User: How does this nanobody sit on its target, a YARHG domain-containing protein from Methylobacterium?

Target: MAAAASIVLAGTLPALAQSCDELWYQRNLIYKEAGYCFKTANAIRSFGNAGCRFDNQADVPLSARDRAEVDSIRSMERSMRCAP

Starting design: QVQLQESGGGLVQPGGSLRLSCIASGRTSSIRNVGWFRQVPGKERTFVSGIRWSSGISYYVNSVKGRFTISRDRAKNTVYLQMNSLKPEDTAVYYCAANTGRILYDYWGQGTQVTVSS

This is the structural model for those sequences.
């Protein structure tokens, strides 16, 4: 039996987000800062609703930069098959 | 453009505490988020906690909630990770990282070793 445990480190991905949780965090942080009133228990526990102003996500006034960030995060979430 | 330097790692017994520091220099006004990551040899680097530089809003992975606290001091360009109730499974090299205009963390420190053992 050959113990070919040659662990080939194909290189780390130090610049990439490492998990669906981190992507979820970054996306919802943008909404928190923009005043969104979260609906799910997990988001409320993580960020709270103190001072929130917008009950509908579509009404949240995101800057062009923040909208582009959200779109990029959602694209990464899809490619990683993160839970919707 | 941004340089990060960690400190505060060491050897500690289970149940103990450590405070990690991450000092930023260079174009620090461009920083959007700072995060702490950890890596056990032979495994992927994993996210631990993050903080939005401007607002101070923070996030924690479930395995560290209630035990770790991330904070920042903008006057000192420093992010802290207070680690309480440490467990052997927290043993890793801890890296701080920053992003500026992209989602991905572009700038990384050299890492600081945290070892939790009796």
């Amino acid at each position: 039996m050959a113990a070919a445990a040659s662990i080939v480190l194909a290189g780390t991905l130090p610049a990439l987000a490492q998990s669906c949780d981190e992507l979820w965090y970054q996306r919802n942080l943008i909404y928190k800062e923009a005043g969104y009133c979260f609906k799910t228990a997990n988001a409320i526990r993580s960020f709270g609703n103190a001072g929130c102003r917008f009950d509908n996500q579509a009404d949240v006034p995101l800057s062009a930069r923040d909208r582009a960030e959200v779109d990029s995060i959602r694209s990464m979430e899809r490619s990683m098959r993160c839970a919707p | 453009q941004v340089q990060l330097q960690e400190s505060g790692g060491g050897l500690v017994q289970p149940g103990g505490s450590l405070r990690l520091s991450c000092i930023a220099s260079g174009r620090t006004s461009s920083i959007r988020n700072v995060g702490w990551f950890r890596q056990v040899p032979g495994k992927e680097r994993t996210f631990v906690s993050g903080i939005r530089w401007s607002s101070g809003i923070s996030y924690y992975v479930n395995s560290v909630k209630g035990r770790f606290t991330i904070s920042r001091d903008r006057a000192k360009n420093t992010v802290y990770l207070q680690m309480n109730s440490l467990k052997p499974e927290d043993t890793a090299v801890y890296y701080c990282a920053a992003n500026t205009g992209r989602i991905l963390y572009d700038y990384w420190g050299q890492g600081t070793q945290v070892t939790v053992s009796s």

Model: All structures and binding effects here are computed, not measured. Numbering runs sequentially along each chain, without an antibody scheme.

The binder covers a mostly helical surface. Its CDR2 lies across target Tyr25, Leu29 and Glu33, CDR1 reaches target Asp66 and Glu69, and CDR3 meets target Glu22, Gln26 and Ile73. The binder's framework Phe47 also rests against target Glu22.

User: The first step is R52K with Y59R. Binder Arg52 touches target Leu29 and salt-bridges Glu33; binder Tyr59 lies against target Trp24, Tyr25 and Ser46. Judge this variant: does binding drop?

Model: Yes, predicted binding drops, and no reliable pose emerges. Shortening the salt-bridging side chain or removing the aromatic ring could each be responsible.

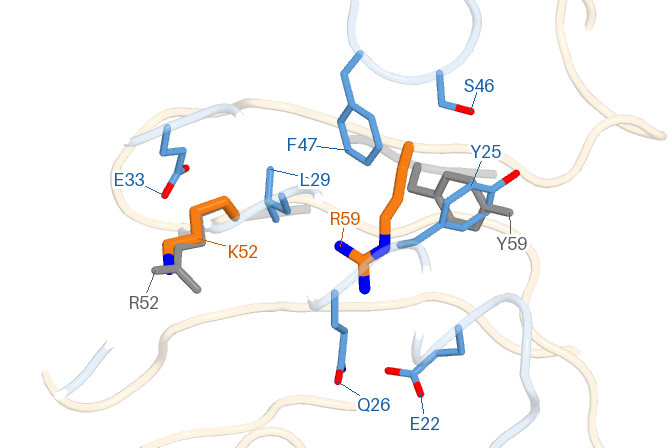
Y59R and R52K, old side chains gray and new orange, with target residues including Tyr25, Leu29 and Glu33 in blue. The close-ups each come from a single predicted structure, whose polar contacts are dashed; the text goes by what most predictions agree on, which may be fewer bonds.

User: What happens with R32K, S58T and N99G? Binder Arg32 pairs with target Asp66 and Glu69, near the like-charged Arg65. Binder Ser58 grazes target Tyr25 and Ser46, and binder Asn99 grazes target Gln26.

Model: Binding is predicted to weaken. The placement is uncertain, so contacts cannot explain why.

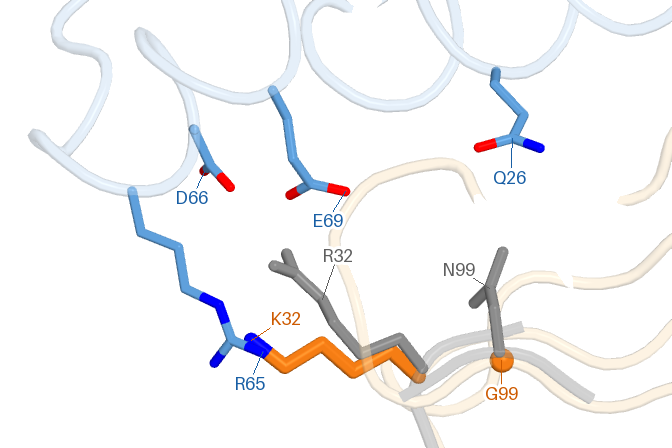
R32K and N99G overlaid on the earlier pose, with target Gln26, Arg65, Asp66 and Glu69.

User: Take Y59F, I103M and L104M. Binder Tyr59 meets the target's Trp24 and Tyr25 rings. Binder Ile103 contacts target Ser72, Ile73 and Met76, with a backbone hydrogen bond to Gln26; binder Leu104 touches target Leu16. Is stronger binding predicted?

Model: No, it appears weaker, with no dependable pose. Flexible methionines may fit less snugly, though the lost hydroxyl could also matter.

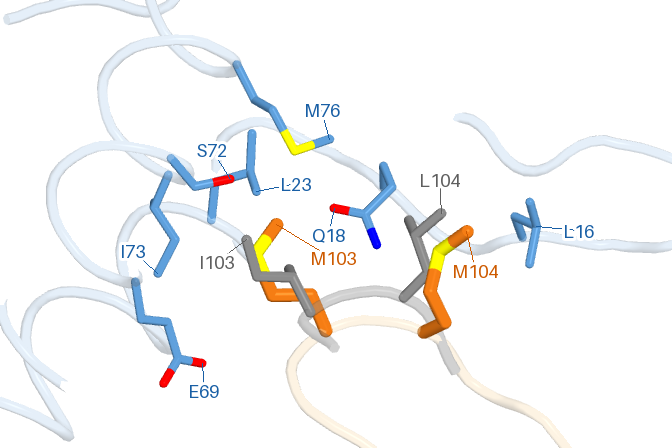
I103M and L104M with target Leu16, Ser72, Ile73 and Met76.

User: Assume R32Y, R52Y and S54R are introduced, replacing both salt-bridging binder arginines and a serine that skims target Glu33. Is binding predicted to drop?

Model: Yes, it is predicted to drop. Without a trustworthy pose, no single edit can take the blame.

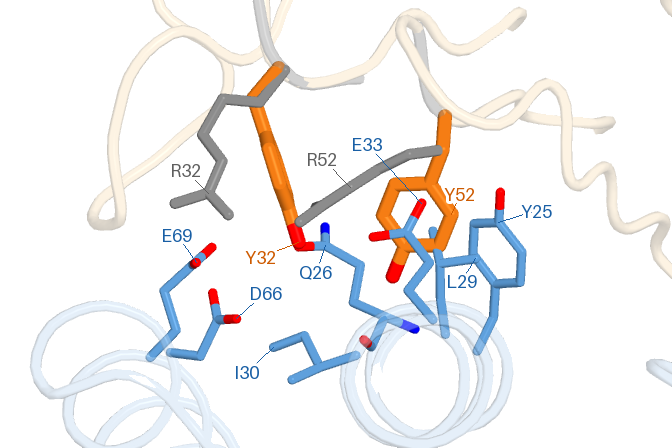
R52Y and R32Y overlaid on the earlier pose, with target Leu29, Glu33, Asp66 and Glu69.

User: Judge S55Y with S58L. Binder Ser55 hydrogen-bonds to target Glu33, while binder Ser58 only brushes the target. Does binding drop?

Model: Yes, it drops in the prediction, and the pose is unresolved. Two bulky replacements may crowd CDR2.

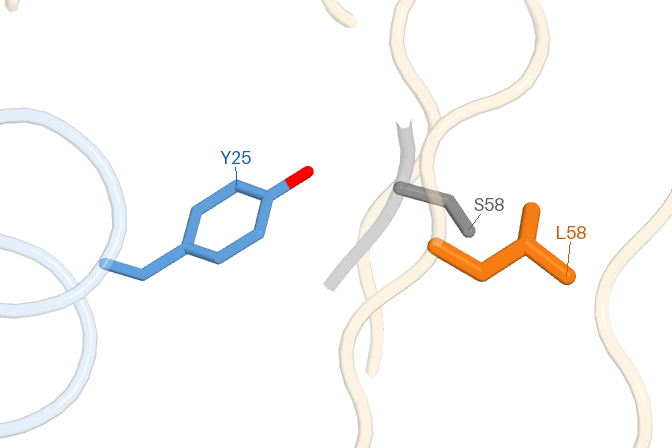
S58L with target Tyr25.

User: What if we go with R52E, I57L and L104R? Binder Arg52 pairs with target Glu33, and binder Leu104 touches target Leu16. Binder Ile57 contacts target Leu29, Lys32 and Phe47, with a backbone hydrogen bond to Tyr25.

Model: Modelled binding gets weaker, with no clear placement. A glutamate facing target Glu33 would plausibly be repelled, but that edit is not isolated.

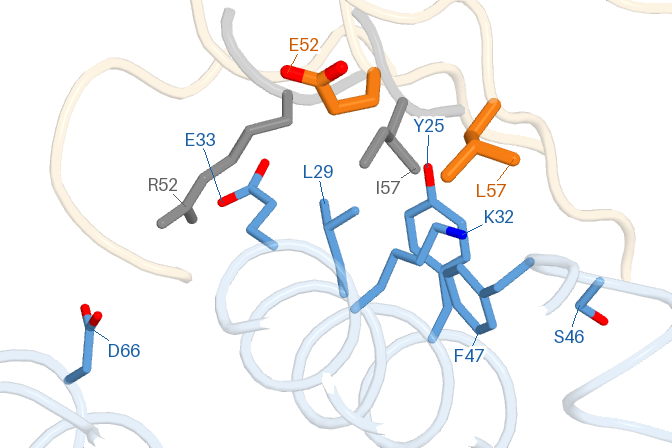
I57L and R52E with target Tyr25, Leu29, Lys32, Glu33 and Phe47.

User: G50A changes a binder glycine that scarcely reaches target Tyr25. Is this variant predicted to bind more strongly?

Model: Yes, it appears to, and it becomes the running best. Binder Ala50 presses against target Tyr25, and binder Phe47 gains contact with target Asp21. The methyl probably fills a gap beside the tyrosine ring.

The gain comes despite losses: binder Arg32 releases target Asp66, while target Glu33 loses its packing with binder Arg52 and its hydrogen bond to binder Ser55.

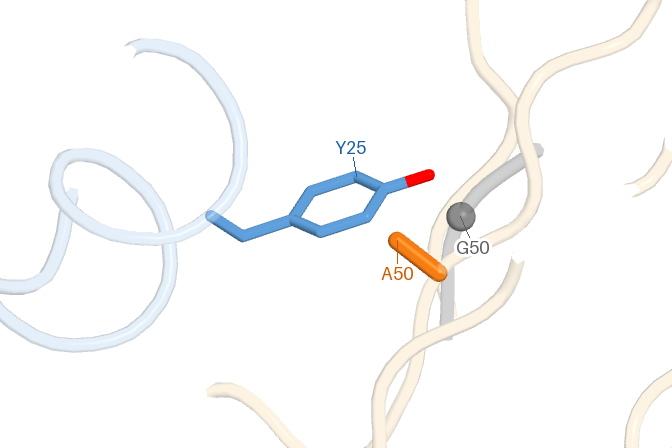
G50A with target Tyr25.

User: Assume A50V, S58G and I103V are added. Binder Ala50 sits on target Tyr25, which binder Ser58 grazes. Binder Ile103 now contacts target Glu69, Ile73 and Met76, keeping its backbone bond. Is binding predicted to drop?

Model: Yes, it is predicted to drop sharply, and no convincing pose remains. A branched valine might sit awkwardly against target Tyr25, but the other edits could also loosen the fit.

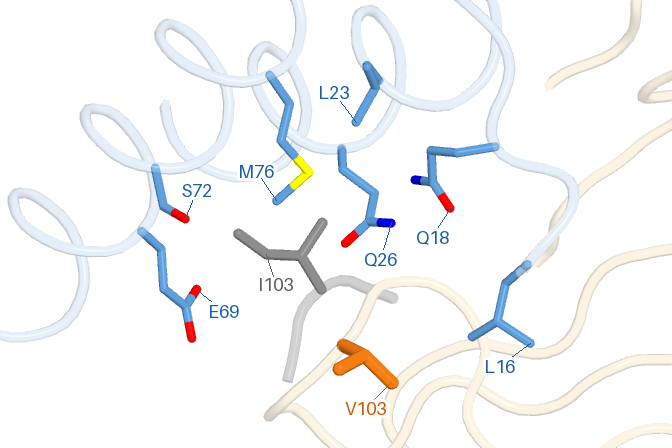
I103V overlaid on the earlier pose, with target Gln26, Glu69 and Met76.

User: Judge G101T with R102K. Binder Gly101 brushes target Arg65, and binder Arg102 has no lasting contact. Does binding drop?

Model: No, predicted binding holds about steady, and neither edit is kept. Binder Tyr105 gains contact with target Gln18, but neither new side chain engages steadily, which probably explains the indifference.

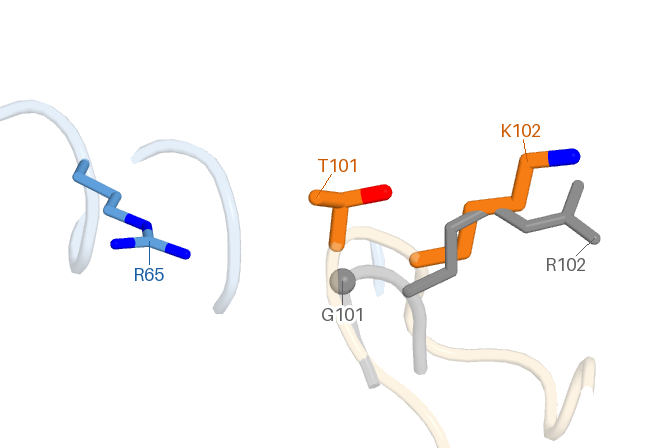
G101T and R102K with target Arg65.

User: What happens with R102K alone, at that unengaged arginine?

Model: Nothing really; computed binding is roughly unchanged, so the running best stands. Lysine keeps the charge and likewise finds no steady partner. Binder Leu104 and Trp108 lose contact with target Gln18 and Ala17 respectively, apparently at little cost.

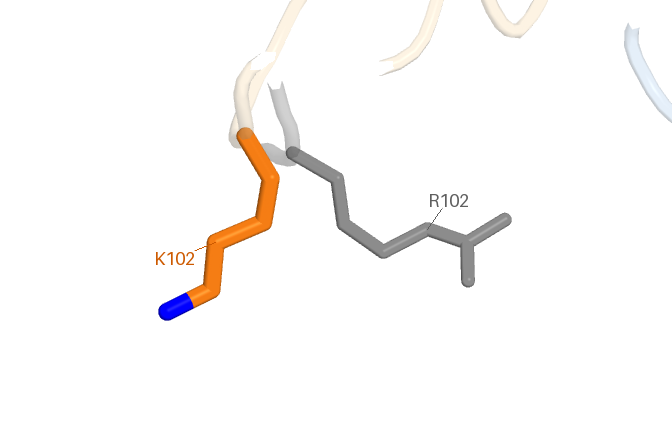
R102K, with no target residue close enough to draw.

User: I103R replaces the binder isoleucine lying against target Glu69, Ile73 and Met76 and backbone-bonded to Gln26. Is stronger binding predicted?

Model: No, it appears weaker. The arginine only skims target Ile73. Losing the nonpolar packing and backbone bond, with nothing gained, is the likely cost in this design.

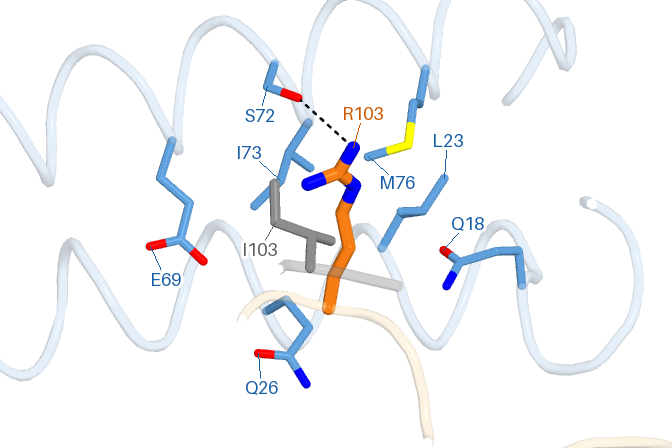
I103R with target Gln26, Glu69, Ile73 and Met76.

User: Assume I103R comes with R32Y, which replaces the binder arginine paired with target Glu69 near Arg65. Is binding predicted to drop?

Model: Yes, it is predicted to fall below the running best. Binder Tyr32 rests on target Leu29 and hydrogen-bonds to Glu33, against which binder Arg52 packs again. Binder Arg103 salt-bridges target Glu69 and touches Met76. These gains seemingly fail to repay what the old residues supply.

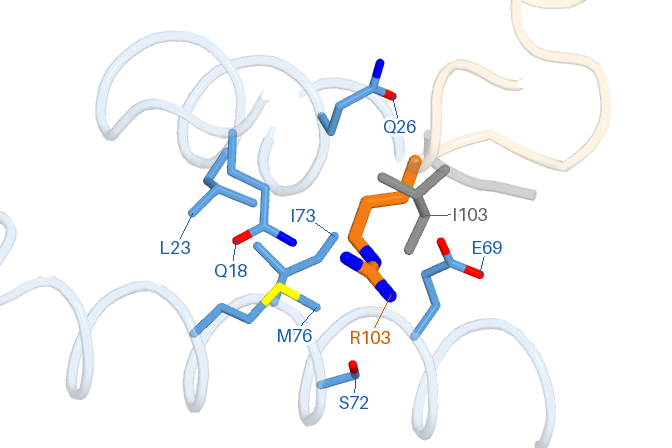
I103R with target Glu69, Ser72, Ile73 and Met76.

User: Judge R32Y with Y105F. Binder Arg32 has that same salt bridge, and binder Tyr105 both leans on and hydrogen-bonds to target Glu22. Does binding drop?

Model: No, predicted binding climbs, and both edits join G50A in the running best. Binder Tyr32 again meets target Leu29 and Glu33, while binder Phe105 stays against target Glu22 without the hydrogen bond.

Binder Asn33 gains packing and a hydrogen bond with target Tyr25, which loses its backbone bond to binder Ile57, and binder Phe37 reaches target Glu22. Closer packing and less repulsion from target Arg65 may help, though neither edit is tested alone.

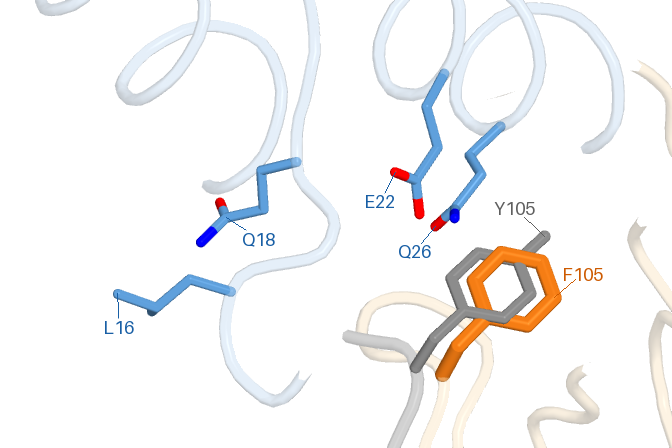
Y105F with target Leu16, Gln18, Glu22 and Gln26.

User: What happens if we add S55K, N99T and I103S? Binder Ser55 and Asn99 lightly touch target Glu33 and Gln26 respectively. Binder Ile103 contacts target Glu69 and Ile73 and retains its backbone bond.

Model: Predicted binding gets much weaker, with no reliable placement. Serine offers little to replace the isoleucine's packing, but the cause cannot be separated from the other edits.

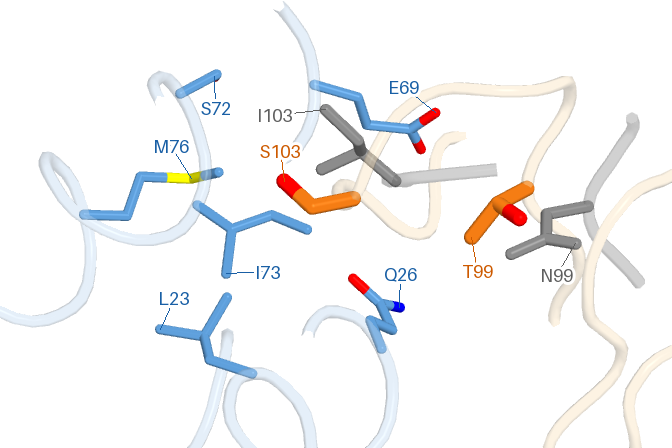
I103S and N99T with target Gln26, Glu69 and Ile73.

User: Consider L104W and F105Q. Binder Leu104 grazes target Ala15 and Gln18, and binder Phe105 covers target Glu22. Is this variant predicted to bind more strongly?

Model: No, it appears far weaker. Binder Trp104 merely brushes target Gln18, binder Gln105 hydrogen-bonds to target Glu22, and binder Arg102 no longer sits near target Arg65. A hydrogen bond seems a poor substitute for ring packing, although the bulky tryptophan may contribute.

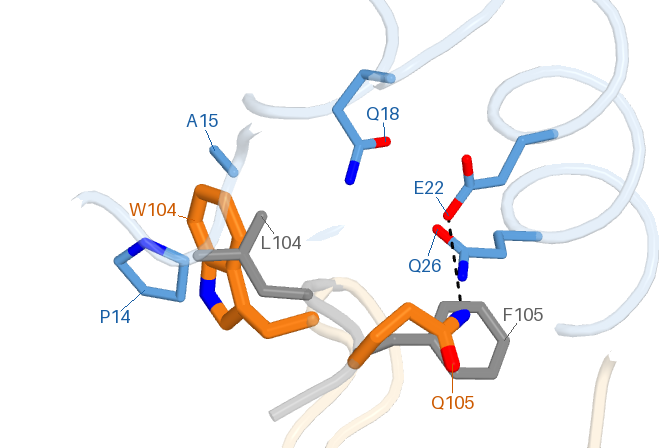
F105Q and L104W with target Ala15, Gln18 and Glu22.

User: Assume A50P, N99Q and I103R are introduced. Binder Ala50 sits on target Tyr25, and binder Asn99 grazes target Gln26. Binder Ile103 still engages target Gln26, Glu69 and Ile73. Is binding predicted to drop?

Model: No, it is predicted to rise, making this the running best. Binder Pro50 stays against target Tyr25, binder Gln99 hardly reaches target Gln26, and binder Arg103 has no stable partner.

These contacts don't explain the gain. Proline might stiffen CDR2 in a useful shape, but that is conjecture. Since I103R is unfavorable alone on an earlier design, it may simply be tolerated here.

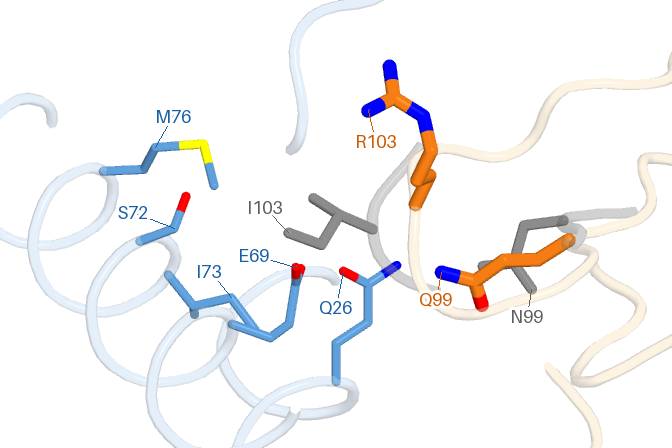
I103R and N99Q with target Gln26, Glu69 and Ile73.

User: Judge N33E, R102I and F105K. Binder Asn33 touches and hydrogen-bonds to target Tyr25. Binder Arg102 now salt-bridges target Asp66 while lying against the like-charged Arg65, and binder Phe105 covers target Glu22. Does binding drop?

Model: Yes, predicted binding drops steeply, and no credible pose emerges. Disturbing three engaged side chains together probably removes too much support.

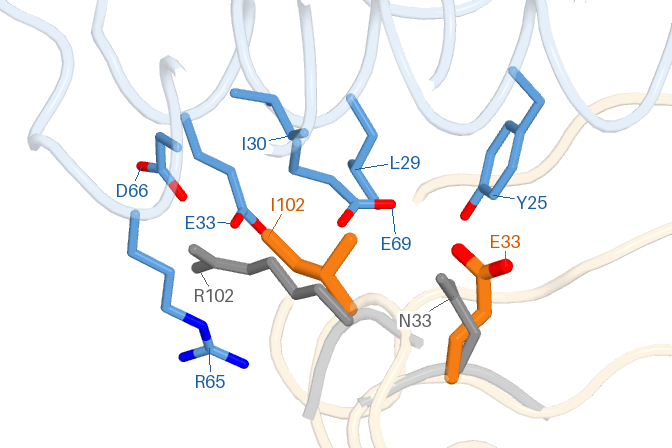
R102I and N33E overlaid on the earlier pose, with target Tyr25, Glu33, Arg65 and Asp66.

User: Which design is best overall?

Model: The one carrying R32Y, G50P, N99Q, I103R and Y105F relative to the start. Its predicted binding is far better than the starting design's, and its interface is confidently modelled.

Final design: QVQLQESGGGLVQPGGSLRLSCIASGRTSSIYNVGWFRQVPGKERTFVSPIRWSSGISYYVNSVKGRFTISRDRAKNTVYLQMNSLKPEDTAVYYCAAQTGRRLFDYWGQGTQVTVSS

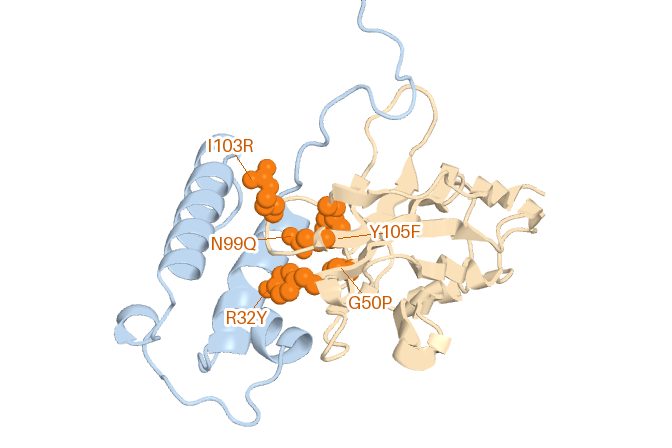
The final complex, target pale blue and binder pale orange, with side chains that differ from the start as orange spheres.

User: What does this target want from a binder?

Model: The predictions favor close packing along the target's helical stretch from Asp21 to Glu33. Target Tyr25 is central, meeting a compact alanine or proline at binder position 50, a hydrogen-bonding binder Asn33 and the ring of binder Tyr59. Binder Tyr32, Arg52 and Ile57 surround target Leu29, with the arginine's positive charge matching target Glu33. Binder Phe47 and Phe105 lay aromatic rings against target Glu22, while binder Arg102 pairs with target Asp66 farther out.

They disfavor variants that replace binder Arg52 or Tyr59, remove the ring at binder position 105, or add bulk at binder positions 55 and 58, though all that evidence comes from combined edits. Binder position 103 depends on context: every replacement of its isoleucine accompanies a predicted loss, except arginine alongside binder Pro50 and Gln99.